User: The target is a KOW domain-containing protein from Halalkalibacter: MSDVAEKPEINIQIDDRVEVTKGEYKGEKATVINVYNNTIAVNFDAITQQDGSNLRTVVKHDSYKKITG

The starting design is a 94-residue minibinder: NNHKRMIRRLKRQIIITKILLKEVIANPNGNYSFEFFELTDELLDLSEVMPKEVEDMVDDWVKKFSKFSRKKNIKILKKLIKLVKRVLKEQLSQ

The predicted pose of the binder on its target:
């Protein structure tokens, strides 16, 4: 039983670290701030808005990879 | 069937977007980032029937809603309602 995977599930949680793998922000690192059925909401490390706050957006589940940093 | 499910989801999307629009109108100082994120996530369930105009508008909105005025975000929500209603009408005619 332990070796059988019936179906993959979303293995991502709030506060996890990700790197975006597709789209305008490809290569950018972010922290997960919410998890939805089709997307995650993220807060980017290095992209800021004019008010100095970090950029937030959504990323599809096929467009990021989990990272350790 | 898949068509019946799609009709149900389109109707639900219109209701949810109208509720959010009422909240944004009623609360001028509110922060709606998570509600907007959730709305865009739900629209992805409908991607198979959404015209490119809707997809482009949503993509632009997700990137820019924090810079948009409350009035601009209201305009976008109203336009989204109109566009999803048009998609619903088309699906009902099939």
């Amino acid at each position: 039983m332990s070796d059988v995977a019936e179906k993959p599930e979303i293995n991502i949680q709030i506060d996890d670290r990700v790197e975006v793998t597709k789209g305008e922000y490809k290569g950018e690192k972010a922290t997960v701030i919410n998890v939805y059925n089709n997307t995650i909401a993220v807060n980017f490390d290095a992209i800021t808005q004019q008010d100095g706050s970090n950029l937030r957006t959504v990323v599809k589940h096929d467009s990021y990879k989990k990272i350790t940093g | 069937n898949n068509h019946k499910r799609m009709i149900r989801r389109l109707k639900r999307q219109i209701i949810i977007t109208k509720i959010l629009l009422k909240e944004v109108i009623a609360n001028p100082n509110g922060n709606y980032s998570f509600e907007f994120f959730e709305l865009t996530d739900e629209l992805l369930d409908l991607s198979e029937v959404m015209p490119k105009e809707v997809e482009d508008m949503v993509d632009d909105w997700v990137k820019k809603f924090s810079k948009f005025s409350r009035k601009k975000n209201i305009k976008i929500l109203k336009k989204l309602i109109k566009l999803v209603k048009r998609v619903l009408k088309e699906q009902l005619s099939q």

How does it sit?

Model: It rests mainly on its second helix. Binder Phe34 touches target Ile33, while binder Phe37 lies against target Tyr36, Ala41, Arg56, Thr57 and Val58. Binder Asp41 hydrogen bonds with target Asn38 and Thr39, and binder Asp45 with Asn38. Binder Glu38 leans on target Tyr36, and binder Leu44 on target Asn38 and Lys60. From the third helix, Val62 meets target Val58 and Ser66 bonds to target Gln49.

All structures and binding effects here come from computation, not measurement. Each variant is compared with the parent, the best design so far.

User: What does p.Asp41Thr do to the binder?

Model: It scores below the parent. Asp41 hydrogen bonds to the backbone of target Asn38 and Thr39 and to the Thr39 side chain, whereas the variant has no reliable docking position. A carboxylate accepts hydrogen bonds well, and the neutral, branched threonine probably cannot reproduce that arrangement.

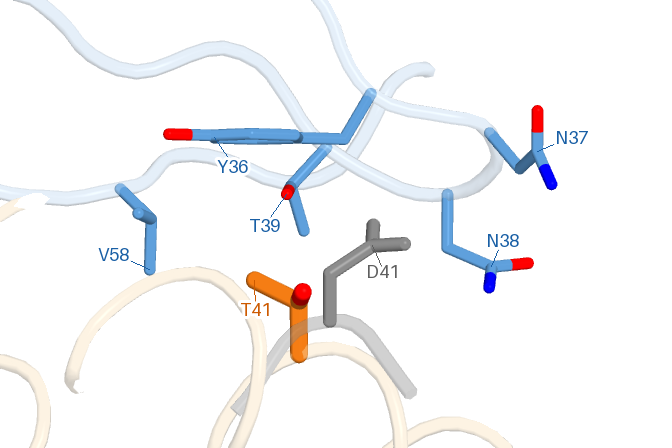
The p.Asp41Thr swap on the parent's pose near target Tyr36, Asn38 and Thr39, with the old side chain gray, the new one orange and target residues blue. Dashes in these pictures mark polar contacts in a single prediction; the text counts only contacts that most of the models share.

User: What about p.Leu44Glu with p.Lys67Ser?

Model: The pair scores level with the parent. Binder Glu44 still touches target Asn38 and replaces leucine's packing against target Lys60 with a salt bridge, perhaps an even trade. Binder position 67 only grazes target Gln49 with either side chain. Neither swap is kept.

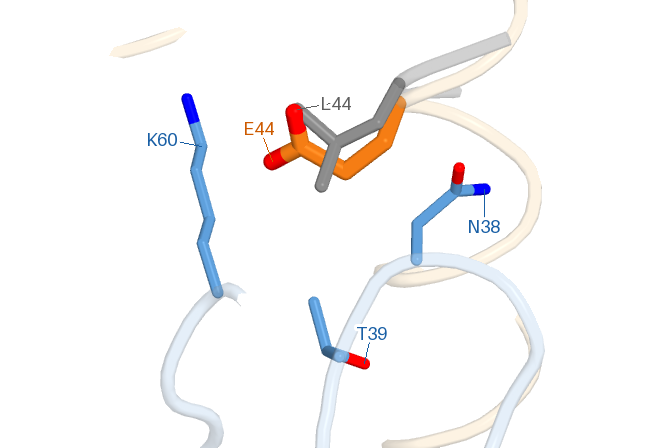
The p.Leu44Glu swap beside target Asn38, Thr39 and Lys60.

User: And p.Phe37Tyr?

Model: No real change in binding is predicted. Binder Tyr37 keeps the packing against target Tyr36, Ala41, Thr57 and Val58, though not Arg56. The ring seems to do much the same job with a hydroxyl added, and phenylalanine stays.

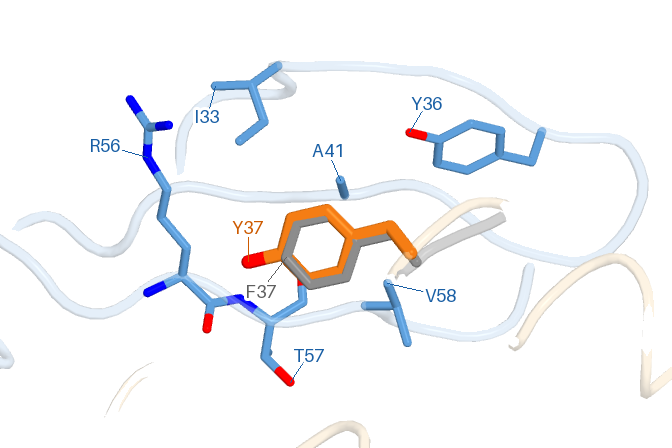
The p.Phe37Tyr swap among target Tyr36, Ala41, Arg56, Thr57 and Val58.

User: How does p.Phe37Met fare together with p.Leu44Phe?

Model: That variant is inferior by the score, and its placement becomes uncertain. Flexible methionine may fill the patch around target Ala41 and Val58 less well than a ring, or phenylalanine may crowd target Asn38 and Lys60. The pairing leaves the cause open.

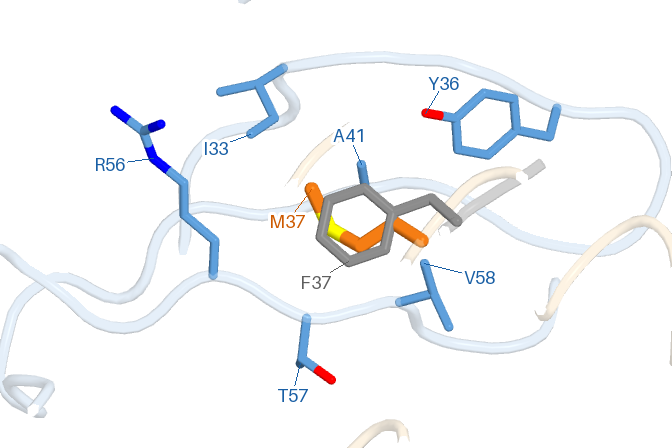
The p.Phe37Met swap near target Tyr36, Ala41, Arg56 and Val58.

User: What happens with p.Asp41His?

Model: It is predicted to diminish binding sharply, and no trustworthy pose emerges. Histidine is bulkier than aspartate and usually uncharged. As with threonine, the likely problem is losing a compact acceptor that fits the backbone of target Asn38 and Thr39.

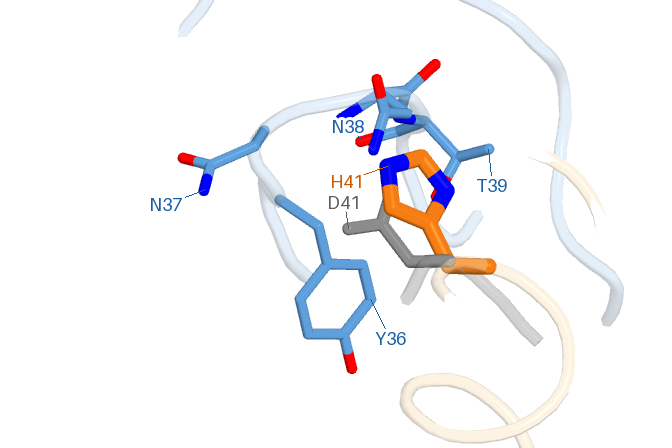
The p.Asp41His swap on the parent's pose beside target Tyr36, Asn37, Asn38 and Thr39.

User: And p.Asp41Glu with p.Asp45Glu?

Model: This variant scores far below the parent and has no dependable placement. Both swaps preserve the charge but lengthen the side chain by one carbon. The hydrogen bonds around target Asn38 and Thr39 therefore seem to need the right reach, although either swap could be responsible.

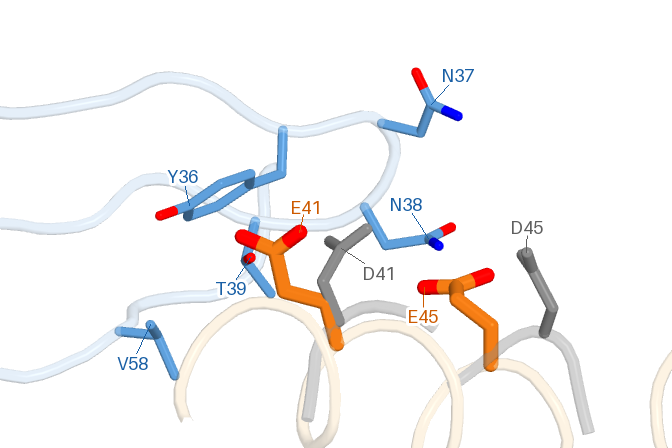
The p.Asp41Glu and p.Asp45Glu swaps on the parent's pose near target Asn37, Asn38 and Thr39.

User: What comes of p.Asp60Glu plus p.Gln91Ala?

Model: The score is essentially unchanged. These binder positions, in the third and fourth helices, have no lasting contact with the target before or after, which fits the result. The starting design remains the parent.

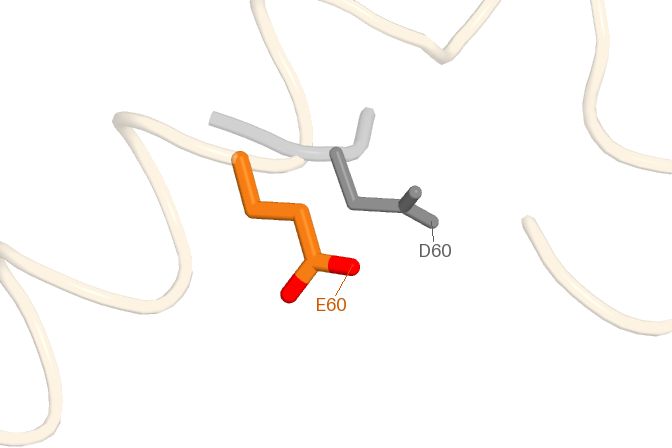
The p.Asp60Glu swap, with no target residue near enough to draw.

User: How about p.Glu38Ala with p.Val62Asn?

Model: Together they are expected to hurt, and the docking becomes uncertain. Alanine removes most of the side chain that leans on target Tyr36, while asparagine puts a polar amide where valine meets hydrophobic target Val58. Either could cost packing, and the two cannot be separated here.

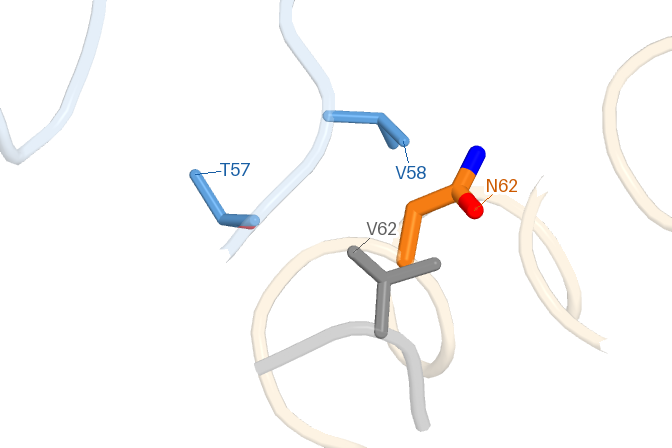
The p.Val62Asn swap next to target Thr57 and Val58.

User: What does p.Asp45Ala do?

Model: It is markedly inferior by the score. Binder Asp45 hydrogen bonds to target Asn38, which alanine's methyl group cannot do, and the variant finds no convincing pose. Since this swap comes alone, it suggests that Asp45 matters in its own right, alongside Asp41.

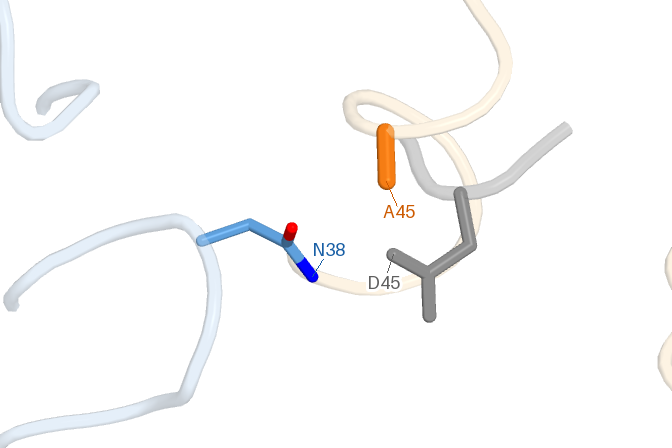
The p.Asp45Ala swap beside target Asn38.

User: And p.Lys63Glu?

Model: It is predicted to boost binding greatly, and this variant becomes the parent. Binder Lys63 only brushes target Glu24 and Tyr25, whereas Glu63 packs against Glu24 and hydrogen bonds to its backbone. Other third-helix contacts shift too: binder Phe65 takes over from Val62 against target Val58, and binder Ser66 bonds to target Thr57.

Charge alone would argue against this swap, since it brings two glutamates close together. The backbone bond and the reseated helix may outweigh that repulsion.

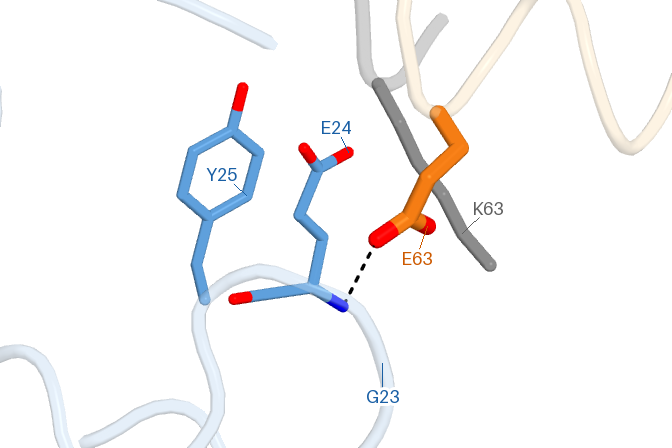
The p.Lys63Glu swap near target Gly23, Glu24 and Tyr25, with the old binder laid onto the new pose.

User: What about p.Tyr32Gln with p.Phe34Met?

Model: The pair scores above the parent, so both swaps join Glu63 in the new parent. Binder position 32, in a loop, makes no steady target contact either way. Binder Met34 retains the contact with target Ile33, adds packing against target Asn34, and hydrogen bonds through its backbone to target Tyr36. Nearby, binder Asn31 now touches target Leu55 and bonds to the backbone of Asn54 and Arg56.

A flexible methionine may let this end of the helix settle closer, but Gln32 could also reshape the loop, so neither gets sole credit.

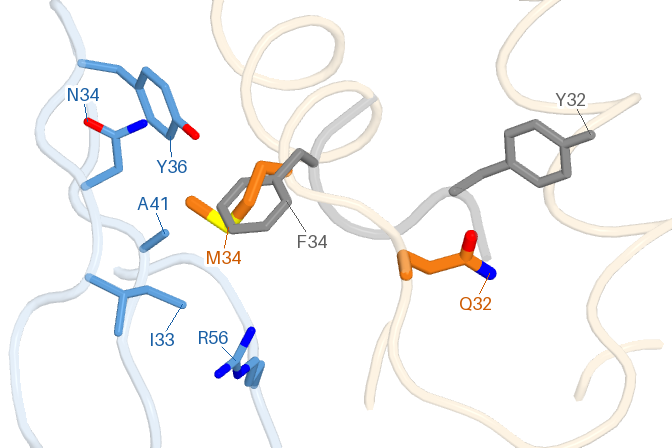
The p.Phe34Met and p.Tyr32Gln swaps near target Ile33, Asn34, Tyr36 and Arg56.

User: How does p.Phe65Ser fare?

Model: It is expected to hurt binding. Binder Phe65 packs against target Val58, and the small, polar serine loses that contact. A salt bridge appears between binder Lys67 and target Glu24, but apparently cannot make up for the missing hydrophobic packing. Phe65 stays.

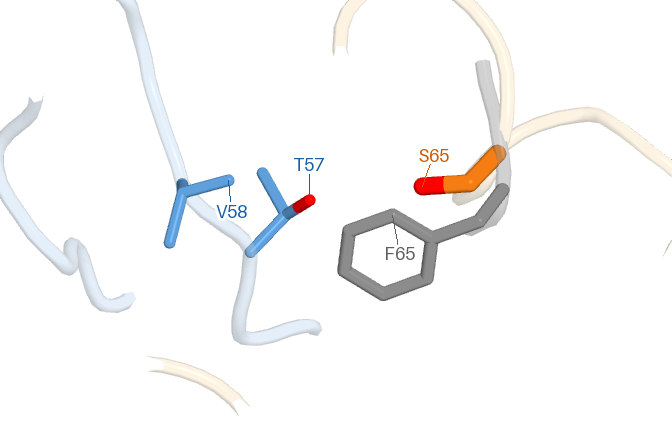
The p.Phe65Ser swap beside target Thr57 and Val58.

User: And p.Met57Phe?

Model: It scores about the same as the parent and is not adopted. Neither side chain at this third-helix position steadily touches the target. The bridge from binder Lys67 to target Glu24 appears here too, with no evident benefit.

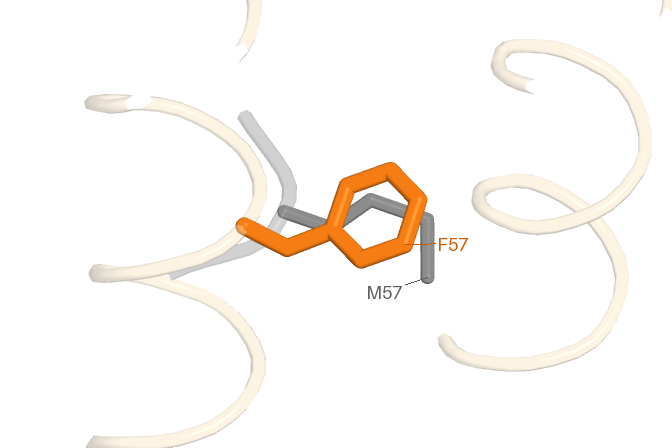
The p.Met57Phe swap, with no target residue close enough to show.

User: What does p.Thr40Ala change?

Model: Predicted binding hardly moves. Binder Thr40, in the second helix, only skims target Val58, and alanine loses that touch. Binder Asp41 also stops packing against target Asn37, and binder Ser66 loses a hydrogen bond to target Tyr25. These contacts seem dispensable here, though the parent keeps threonine.

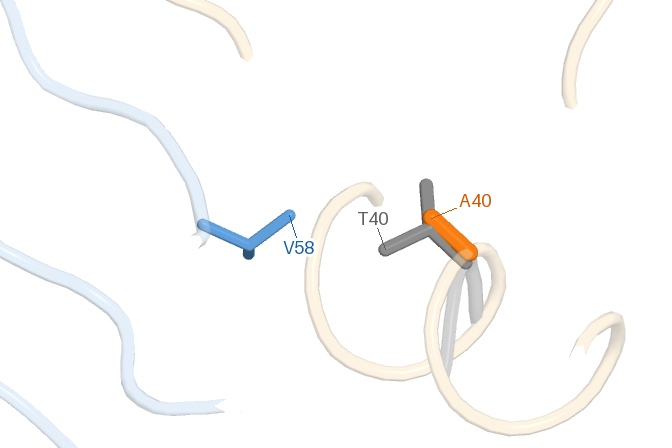
The p.Thr40Ala swap near target Val58.

User: What about p.Lys22Arg with p.Glu55Lys?

Model: The variant is neither superior nor inferior by the score. These binder positions, in the first and third helices, stay clear of the target, which probably explains why even a charge reversal passes unnoticed. Neither swap is carried forward.

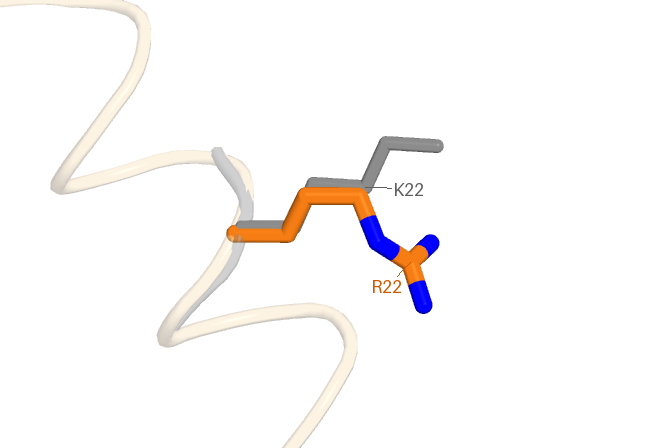
The p.Lys22Arg swap, with no target residue in drawing range.

User: How does p.Asn29Lys do?

Model: It is expected neither to help nor to hurt. Binder Asn29 sits in a loop and lightly touches target Gln49, Gln50 and Asp51, while lysine grazes only Gln50 and forms no bridge to Asp51. Binder Asp59 gains a salt bridge with target Lys60, but the parent stands.

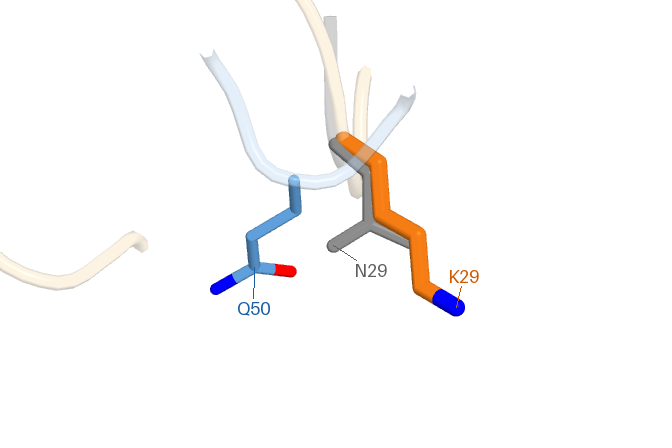
The p.Asn29Lys swap beside target Gln50.

User: And p.Lys67Ser on its own?

Model: It scores on a par with the parent. Binder Lys67 now packs against target Glu24 and Tyr25. Serine instead hydrogen bonds to Glu24 and, through its backbone, to Tyr25. The two ways of meeting this loop appear comparable, and lysine is retained.

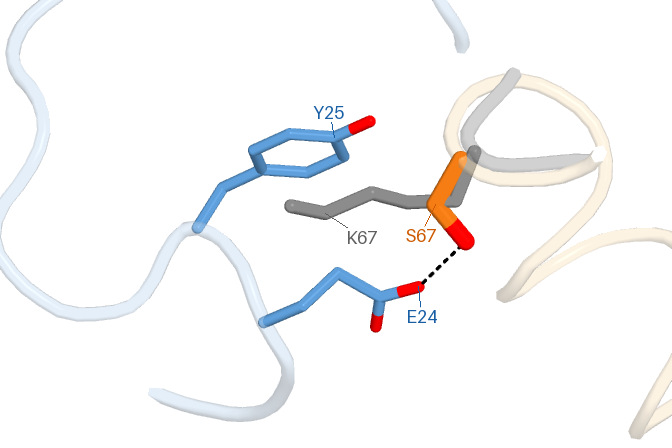
The p.Lys67Ser swap next to target Glu24 and Tyr25.

User: What happens with p.Asn29Gln?

Model: Binding is predicted to stay much the same. The longer amide only brushes target Gln50 and Asp51, and the bridge from binder Asp59 to target Lys60 again brings no clear gain. Position 29 seems too peripheral for these substitutions to matter, so asparagine stays.

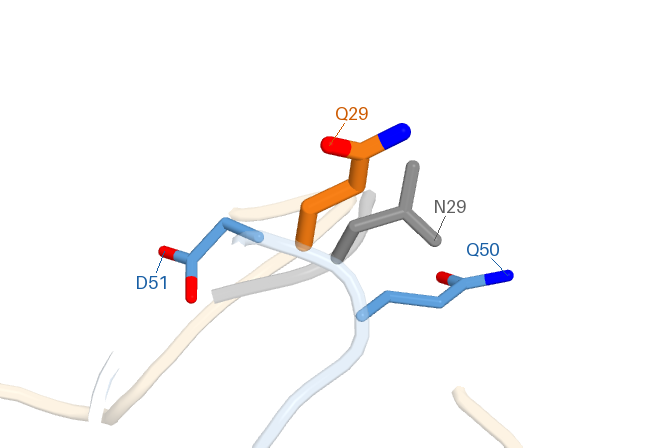
The p.Asn29Gln swap near target Gln50 and Asp51.

User: Which design is best overall?

Model: The one carrying p.Tyr32Gln, p.Phe34Met and p.Lys63Glu, which scores far above the start and has a confidently predicted interface: NNHKRMIRRLKRQIIITKILLKEVIANPNGNQSMEFFELTDELLDLSEVMPKEVEDMVDDWVEKFSKFSRKKNIKILKKLIKLVKRVLKEQLSQ

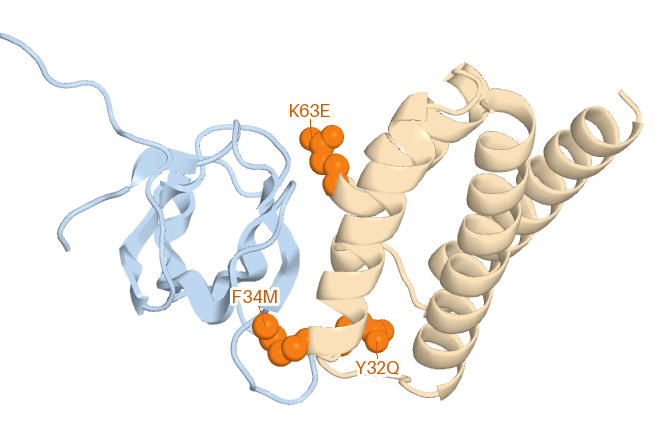
The whole final complex, with the target pale blue, the binder pale orange and side chains that differ from the start as orange spheres.

User: What does this target want from a binder?

Model: The predictions favor short carboxylates at binder positions 41 and 45, hydrogen bonding to the target's Asn37 to Thr39 stretch. Beside that polar anchor they favor an aromatic ring, phenylalanine or tyrosine, at position 37 against target Tyr36, Ala41 and Val58, with binder Phe65 also covering Val58.

They prefer glutamate to lysine at binder position 63, perhaps for how the third helix settles, since Glu63 itself is not among the final model's steady contacts. They also favor binder Met34 paired with Gln32, with Met34 on target Ile33 and Asn34, and binder Asn31 reaching the backbone of target Asn54 and Arg56. Binder positions 29, 40 and 67 tolerate the swaps tried, and the swaps away from the interface that are tested apart from contact residues make little difference.

The predictions argue against replacing binder Asp41 or Asp45, even with a pair of glutamates, and against a small polar residue in place of Phe65. They also disfavor Met37 combined with Phe44, and Ala38 combined with Asn62, on the binder.